Q: What are the target and the starting binder?

A: The target is a YrhB family protein from Streptomyces: MIEESRARELAEEFAKGYSLEMEFAIMPRPPVRRGDIAYFGCQSATFLRTRNWRDMAVGGGPVAVNLVTGECRMLGADEAAEMEL

The starting design is a 70-residue minibinder: SNETLEEAYKRFLRLLKLVVEDGGKDPDIVDAFYEAVESVVSLLYKSGSKEYAKKVEKLLKKEGVSVNLF

Folding the sequences together gives this model.
């Protein structure tokens, strides 16, 4: 299985490239692990750096990393809410 | 939390007003606003309320916040 630190790197790279209009970054908090999946919260990279409330991104879900395959995907906020992430 | 969608929306409105008035200078106000946003979004998705989602989106977009709900 992929170690958490490596999974975080994969999530960070995925988040950074997810949108052409806004750079996302992984929040500095532990992931939630459910089976073989680690869920990393993400937010606007600018907001995490500046804490300026207008730099917030609203509606982005966490990044899910498959710890077996390294595959990443962005969750929708509805999926995250249903899973209590 | 046992907060209803309507209660979360009202708290979101109150904290949006506060953070706009403060200009984002007090980090406690910014943090409280962020938490209010997370709460109302979670409840919007659990309820599926497109009406409240439109209200939240309109208010956030007016302030220049990037938002993509439903």
């Amino acid at each position: 299985m992929i170690e958490e630190s490596r999974a975080r790197e994969l999530a960070e790279e995925f988040a950074k490239g997810y949108s052409l209009e806004m750079e996302f970054a992984i929040m500095p908090r532990p992931p939630v692990r459910r089976g073989d999946i680690a869920y990393f919260g993400c937010q606007s990279a600018t907001f995490l750096r500046t804490r300026n409330w207008r730099d917030m991104a609203v509606g982005g879900g966490p990044v899910a990393v498959n710890l077996v395959t390294g595959e990443c995907r962005m969750l929708g906020a509805d999926e995250a809410a249903e899973m209590e992430l | 939390s046992n907060e209803t969608l309507e209660e979360a929306y009202k708290r979101f409105l109150r904290l949006l007003k506060l953070v706009v008035e403060d200009g984002g200078k007090d980090p406690d106000i910014v943090d409280a606003f962020y938490e209010a946003v997370e709460s109302v979004v979670s409840l919007l998705y659990k309820s599926g309320s497109k009406e409240y989602a439109k209200k939240v989106e309109k208010l956030l977009k007016k302030e220049g916040v990037s938002v993509n709900l439903f």

Q: Where do they meet?

A: The binder's three helices and closing loop gather around target Trp53, Met56 and Val58, while its second helix also reaches target Phe47, Arg51 and the helix carrying Ala77. All structures and binding changes here are computed predictions, not measurements. Each round edits the parent sequence, the best binder so far.

Q: Does Tyr34→Glu, in the binder's second helix, strengthen or weaken the predicted complex?

A: It strengthens it. Tyr34 lies against target Met27, Phe47 and Met56. Glutamate gives up Met27, keeps the others and forms a salt bridge with target Arg51, which plausibly explains the gain. Binder Val37 and Ser66 also pick up contacts with target Met56. The edit joins the parent sequence.

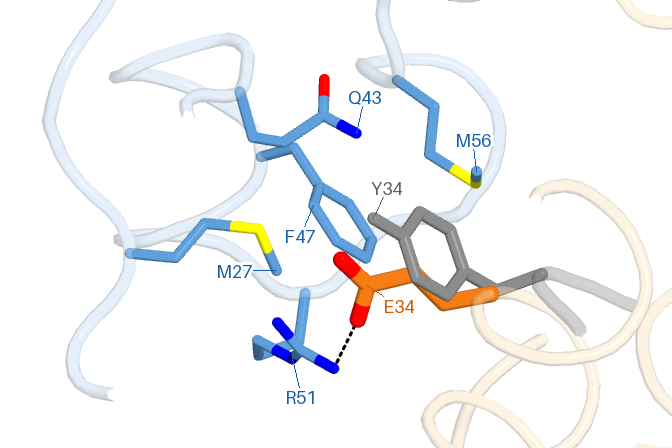
Tyr34→Glu near target Phe47, Arg51 and Met56, with the old side chain gray, the new one orange and target residues blue. Dashes in these pictures mark polar contacts in a single prediction; the text counts only contacts that most of the models share.

Q: Determine whether predicted binding rises after Glu38→Ala, one turn along.

A: No, it falls, so Glu38 stays. Alanine cannot replace its salt bridge with target Arg29, and binder Glu34 loses its bridge to target Arg51 too. Binder Lys46 gains one with target Glu84, apparently too little to compensate.

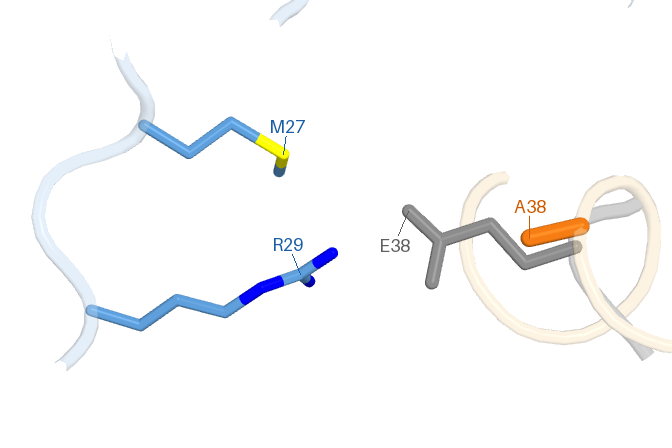
Glu38→Ala beside target Met27 and Arg29.

Q: Would the Glu34→Trp variant be a stronger or a weaker candidate?

A: Much weaker, the prediction says. Tryptophan touches target Met56 but loses both the Phe47 contact and the Arg51 salt bridge. A bulky, uncharged ring seems a poor match for this spot, and Glu34 remains.

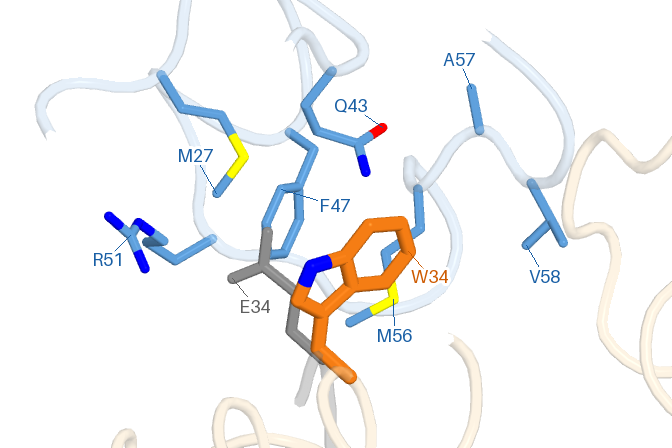
Glu34→Trp among target Phe47, Arg51 and Met56.

Q: Which way does modelled affinity move with Val30→Gln in the second helix plus Leu69→Asn in the closing loop?

A: Sharply downward, and both are dropped. Val30 rests on target Phe47, whereas glutamine contacts target Trp53 and hydrogen-bonds to the Arg51 backbone. Position 69 only grazes the target either way, but binder Phe70 replaces Val67 against target Val58. Both edits trade a hydrophobic side chain for a polar one, and neither can be blamed alone.

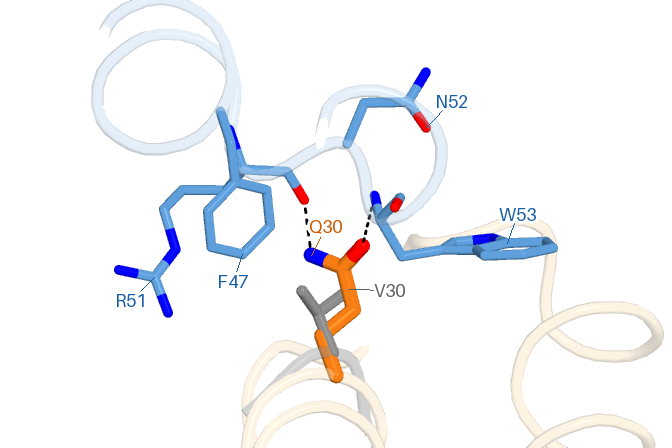
Val30→Gln near target Phe47, Arg51 and Trp53.

Q: Does Ser42→Leu, later in the second helix, strengthen or weaken the modelled complex?

A: It does neither. Leucine settles against target Ala81, which serine only brushes, but binder Lys46 loses its contact with that alanine. The changes may cancel, and Ser42 stays.

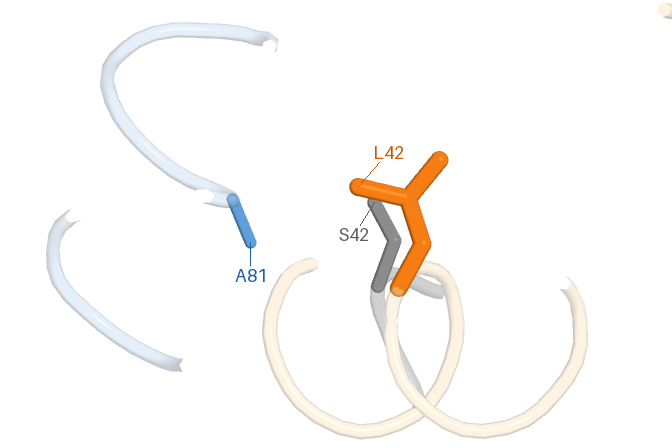
Ser42→Leu facing target Ala81.

Q: Determine whether predicted binding rises after Val67→Phe in the closing loop.

A: No, it falls steeply, so Val67 is retained. Valine nestles against target Val58. With phenylalanine the binder cannot be placed reliably, so there are no new contacts to read; the ring may simply be too large.

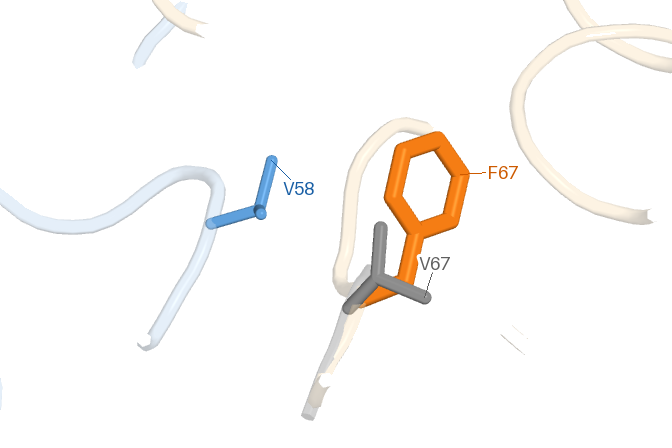
Val67→Phe beside target Val58.

Q: Would Phe33→Tyr, in the second helix, make a stronger or a weaker candidate?

A: Weaker, by prediction, and it is discarded. Phe33 touches target Trp53 and Met56, while tyrosine keeps only Trp53. Binder Val65 and Ser66 lose their hold on that methionine too, suggesting that the added hydroxyl disturbs a snug hydrophobic cluster.

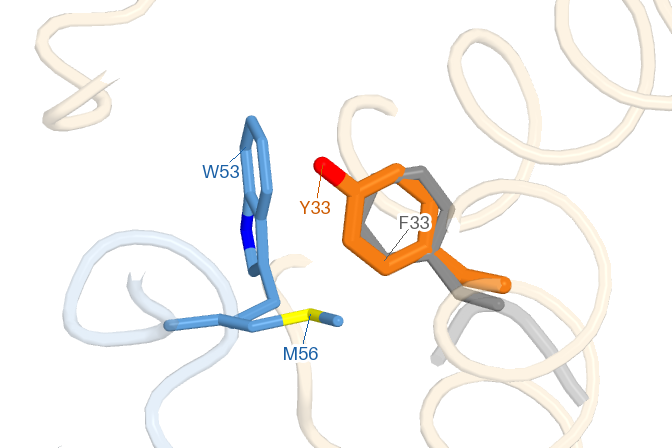
Phe33→Tyr against target Trp53 and Met56.

Q: Where does expected affinity go with Tyr45→Met, late in the second helix?

A: Upward, and Met45 enters the parent sequence. Both side chains lie on target Ala77 and Asp78, but now binder Lys46 forms a salt bridge with target Glu84. Flexible methionine may fit the target's helix more comfortably than a rigid ring.

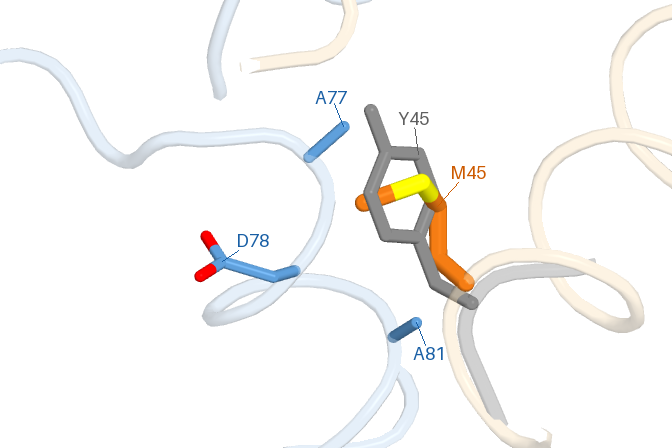
Tyr45→Met near target Ala77, Asp78 and Ala81.

Q: Does Ser66→Phe, in the closing loop, strengthen or weaken the predicted complex?

A: It strengthens it, and Phe66 is carried forward. Serine holds target Met56 and Val58 through backbone hydrogen bonds. Phenylalanine keeps these and lays its ring on target Glu21, Met22 and Ala57. That extra buried surface probably outweighs the contact binder Val67 loses with target Val58.

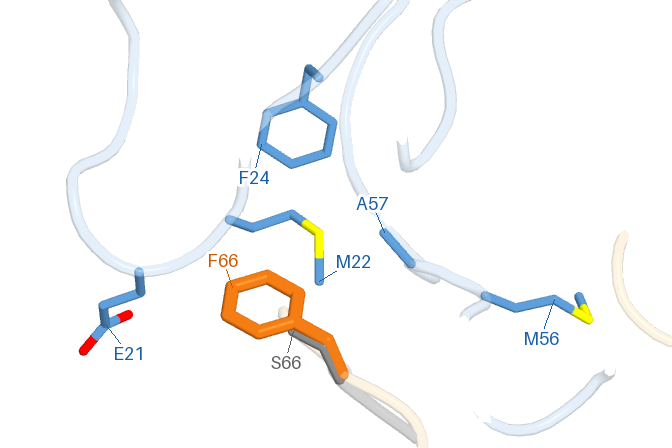
Ser66→Phe near target Glu21, Met22, Met56 and Ala57.

Q: Determine whether computed binding rises after Leu18→Glu in the first helix.

A: No, it stays flat. Neither side chain makes a lasting contact with the target, so the new charge has no evident partner there. Leu18 stays.

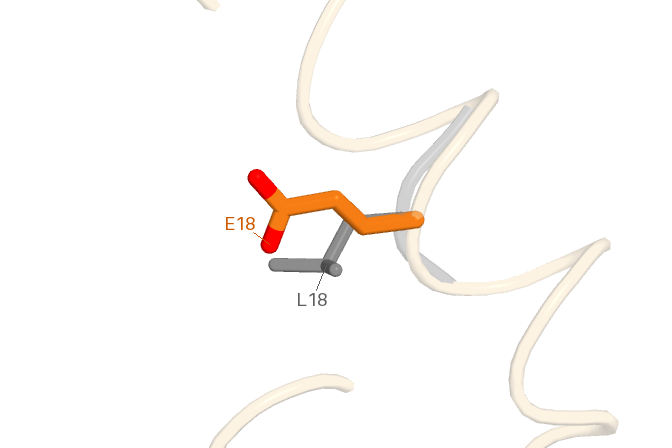
Leu18→Glu, with no target residue close enough to be drawn.

Q: Would the Met45→Phe variant be a stronger or a weaker candidate?

A: Weaker, the prediction suggests, so Met45 holds its place. Both touch target Ala77 and Asp78, and the contacts don't explain the drop. Still, both tyrosine and phenylalanine trail methionine, hinting that a flexible chain fits better than a ring.

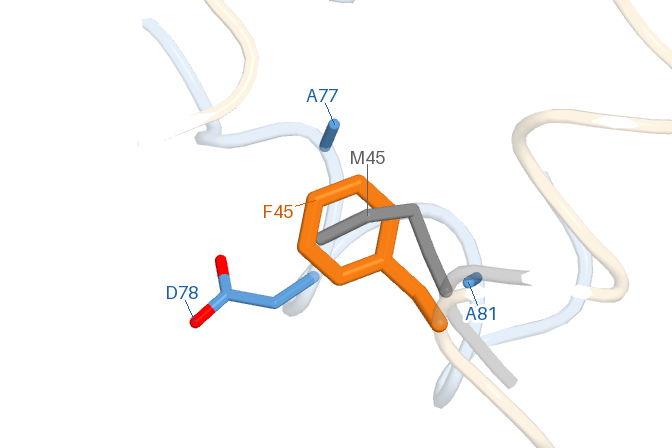
Met45→Phe near target Ala77, Asp78 and Ala81.

Q: Which way does predicted affinity move with Val65→Ile and Asn68→Asp, both in the closing loop?

A: It stays put, and neither is adopted. Isoleucine keeps valine's contacts with target Arg54 and Met56 and adds Trp53. Aspartate preserves asparagine's backbone hydrogen bond to target Val58. Together they leave the loop's grip much as it is.

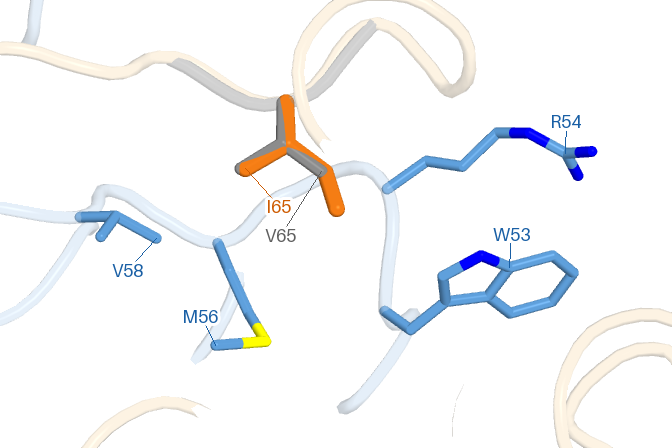
Val65→Ile near target Trp53, Arg54 and Met56.

Q: Does Asp31→Leu, early in the second helix, strengthen or weaken the modelled complex?

A: It weakens it, so Asp31 remains. Aspartate forms a salt bridge with target Arg51, while leucine finds no stable partner. Binder Leu16, Glu63 and Val65 gain contact with target Trp53, but that apparently cannot replace the charge pair.

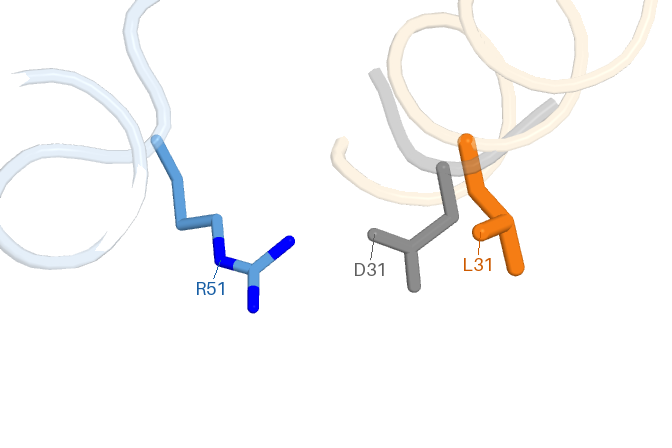
Asp31→Leu beside target Arg51.

Q: Determine whether predicted binding rises after Val37→Thr with Ser42→Phe, both in the second helix.

A: Yes, it rises, and both join the parent sequence. Threonine, similar in shape to valine, keeps the contacts with target Met56 and Val58. Phenylalanine covers target Ala81 and reaches Glu84, though binder Phe66 slips off target Glu21. The ring's reach could explain why this succeeds where Leu42 is neutral, but the two edits' shares cannot be separated.

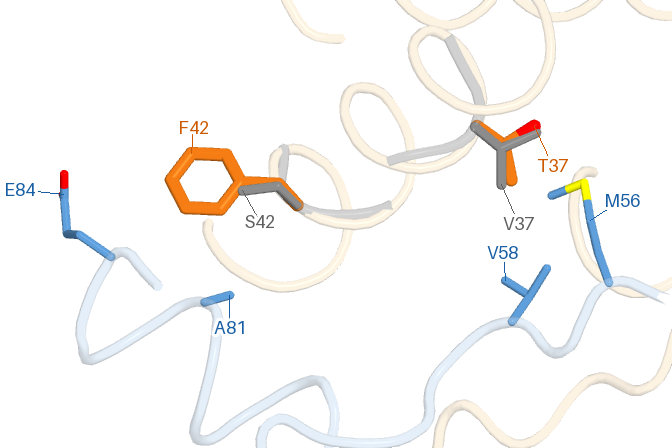
Val37→Thr and Ser42→Phe with target Met56, Val58, Ala81 and Glu84.

Q: Would Gly23→Ala, in the loop after the first helix, plus Phe66→Tyr make a stronger or a weaker candidate?

A: Neither; it is predicted to be equivalent, and the parent sequence stands. Position 23 just skims target Trp53 either way. Tyrosine keeps target Met22 and Ala57 and adds Phe24, but loses the backbone hydrogen bond to Met56, perhaps an even trade.

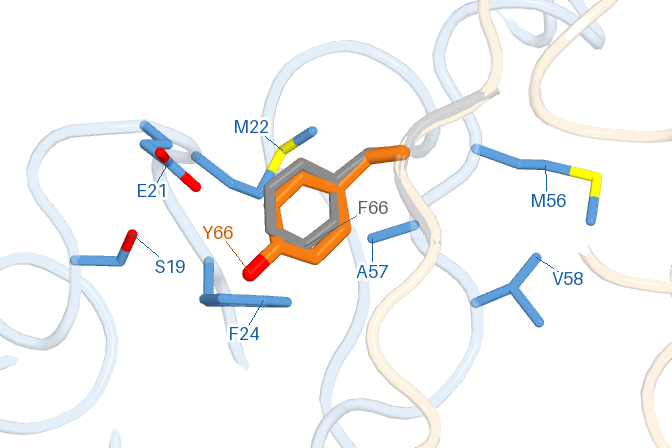
Phe66→Tyr near target Met22, Phe24, Met56 and Ala57.

Q: Where does modelled affinity go with Asn68→Glu?

A: Nowhere, and Asn68 stays. Both residues hydrogen-bond to target Val58 backbone to backbone, which a longer, charged side chain need not disturb.

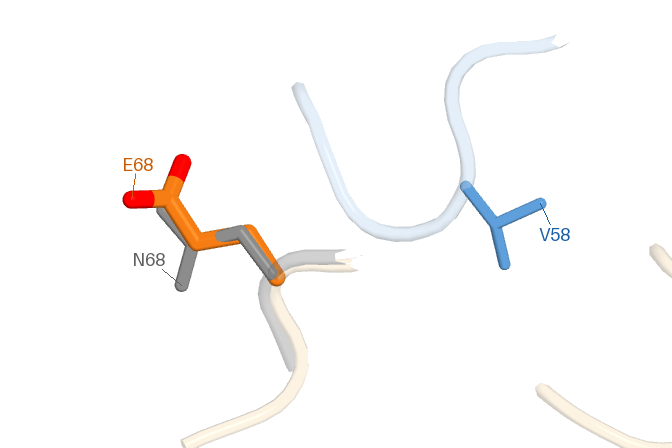
Asn68→Glu beside target Val58.

Q: Does Leu60→Pro, in the third helix, strengthen or weaken the predicted complex?

A: It weakens it greatly, and Leu60 is kept. Leucine presses on target Val58, while the proline variant has no trustworthy bound structure. Proline lacks the backbone NH that helices use for hydrogen bonding, so it may distort the helix as well as remove the contact.

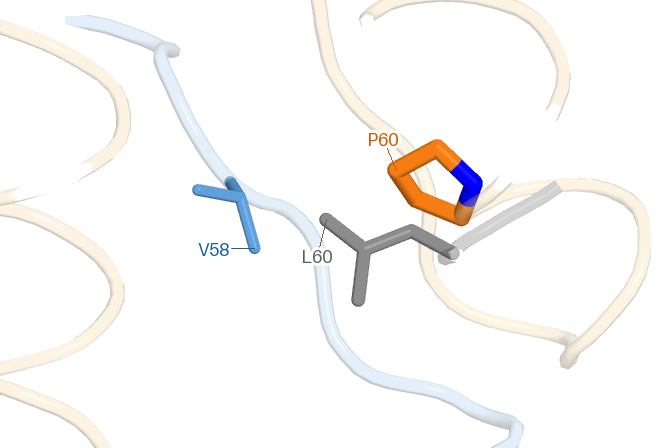
Leu60→Pro near target Val58.

Q: Determine whether computed binding rises after Glu34→Lys.

A: No, it falls, so Glu34 stays. Lysine still touches target Phe47 and adds Met56, but it forfeits the Arg51 salt bridge and puts positive charge near target Arg29. Binder Phe66 also loses its backbone bond to target Met56. Since tyrosine, tryptophan and lysine all trail glutamate, negative charge is probably what this position needs.

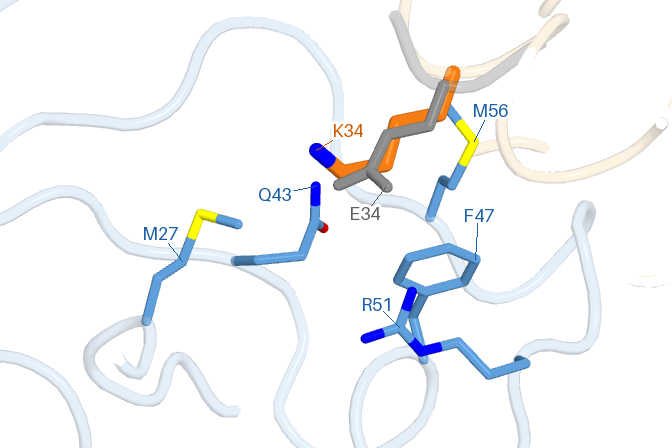
Glu34→Lys among target Phe47, Arg51 and Met56.

Q: Would Asn68→Asp by itself make a stronger or a weaker candidate?

A: Neither; it looks equivalent in the prediction, and Asn68 remains. The backbone hydrogen bond to target Val58 persists, as with glutamate, so the side chain seems to matter little.

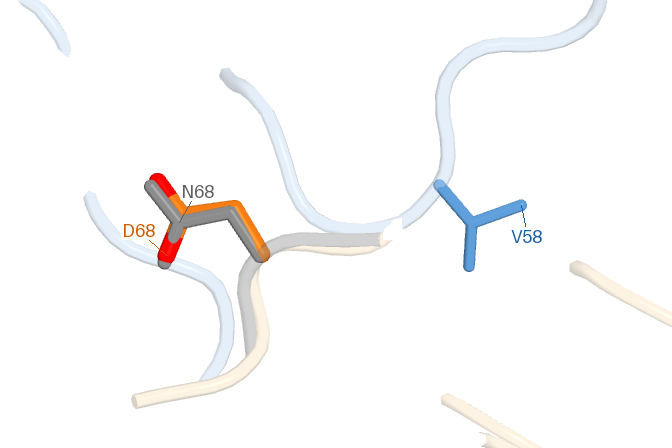
Asn68→Asp beside target Val58.

Q: Which design comes out best overall?

A: The one carrying Tyr34→Glu, Val37→Thr, Ser42→Phe, Tyr45→Met and Ser66→Phe. It has a confidently modelled interface and is predicted to bind far better than the start.

Its sequence is: SNETLEEAYKRFLRLLKLVVEDGGKDPDIVDAFEEATESVVFLLMKSGSKEYAKKVEKLLKKEGVFVNLF

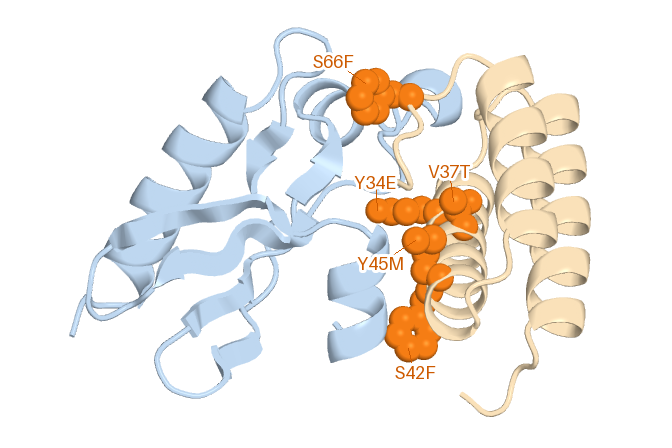
The whole final complex, with the target pale blue, the binder pale orange and the side chains that differ from the start as orange spheres.

Q: What does this target want from a binder?

A: The predictions favor acidic side chains facing its arginines: binder Asp31 and Glu34 for target Arg51, and binder Glu63 for target Arg54. Binder Glu38, which pairs with target Arg29 early on, is also worth keeping.

They favor close, mostly hydrophobic packing at the center, with binder Val19, Val20, Val30, Phe33, Thr37, Leu60 and Val65 around target Phe47, Trp53, Met56 and Val58. In the closing loop, binder positions 66 and 68 supply backbone hydrogen bonds, and an aromatic ring at 66 covers target Met22 and Ala57. Toward target Ala77, Ala81 and Glu84, they favor flexible Met45, positive Lys46 and Phe42, the last supported only together with Thr37.

On the binder, they argue against removing the acids at 31, 34 and 38, rings at 45 or 67, a hydroxyl on Phe33, proline at 60, and making 30 and 69 polar together. Positions 18 and 68 appear tolerant of the changes tried.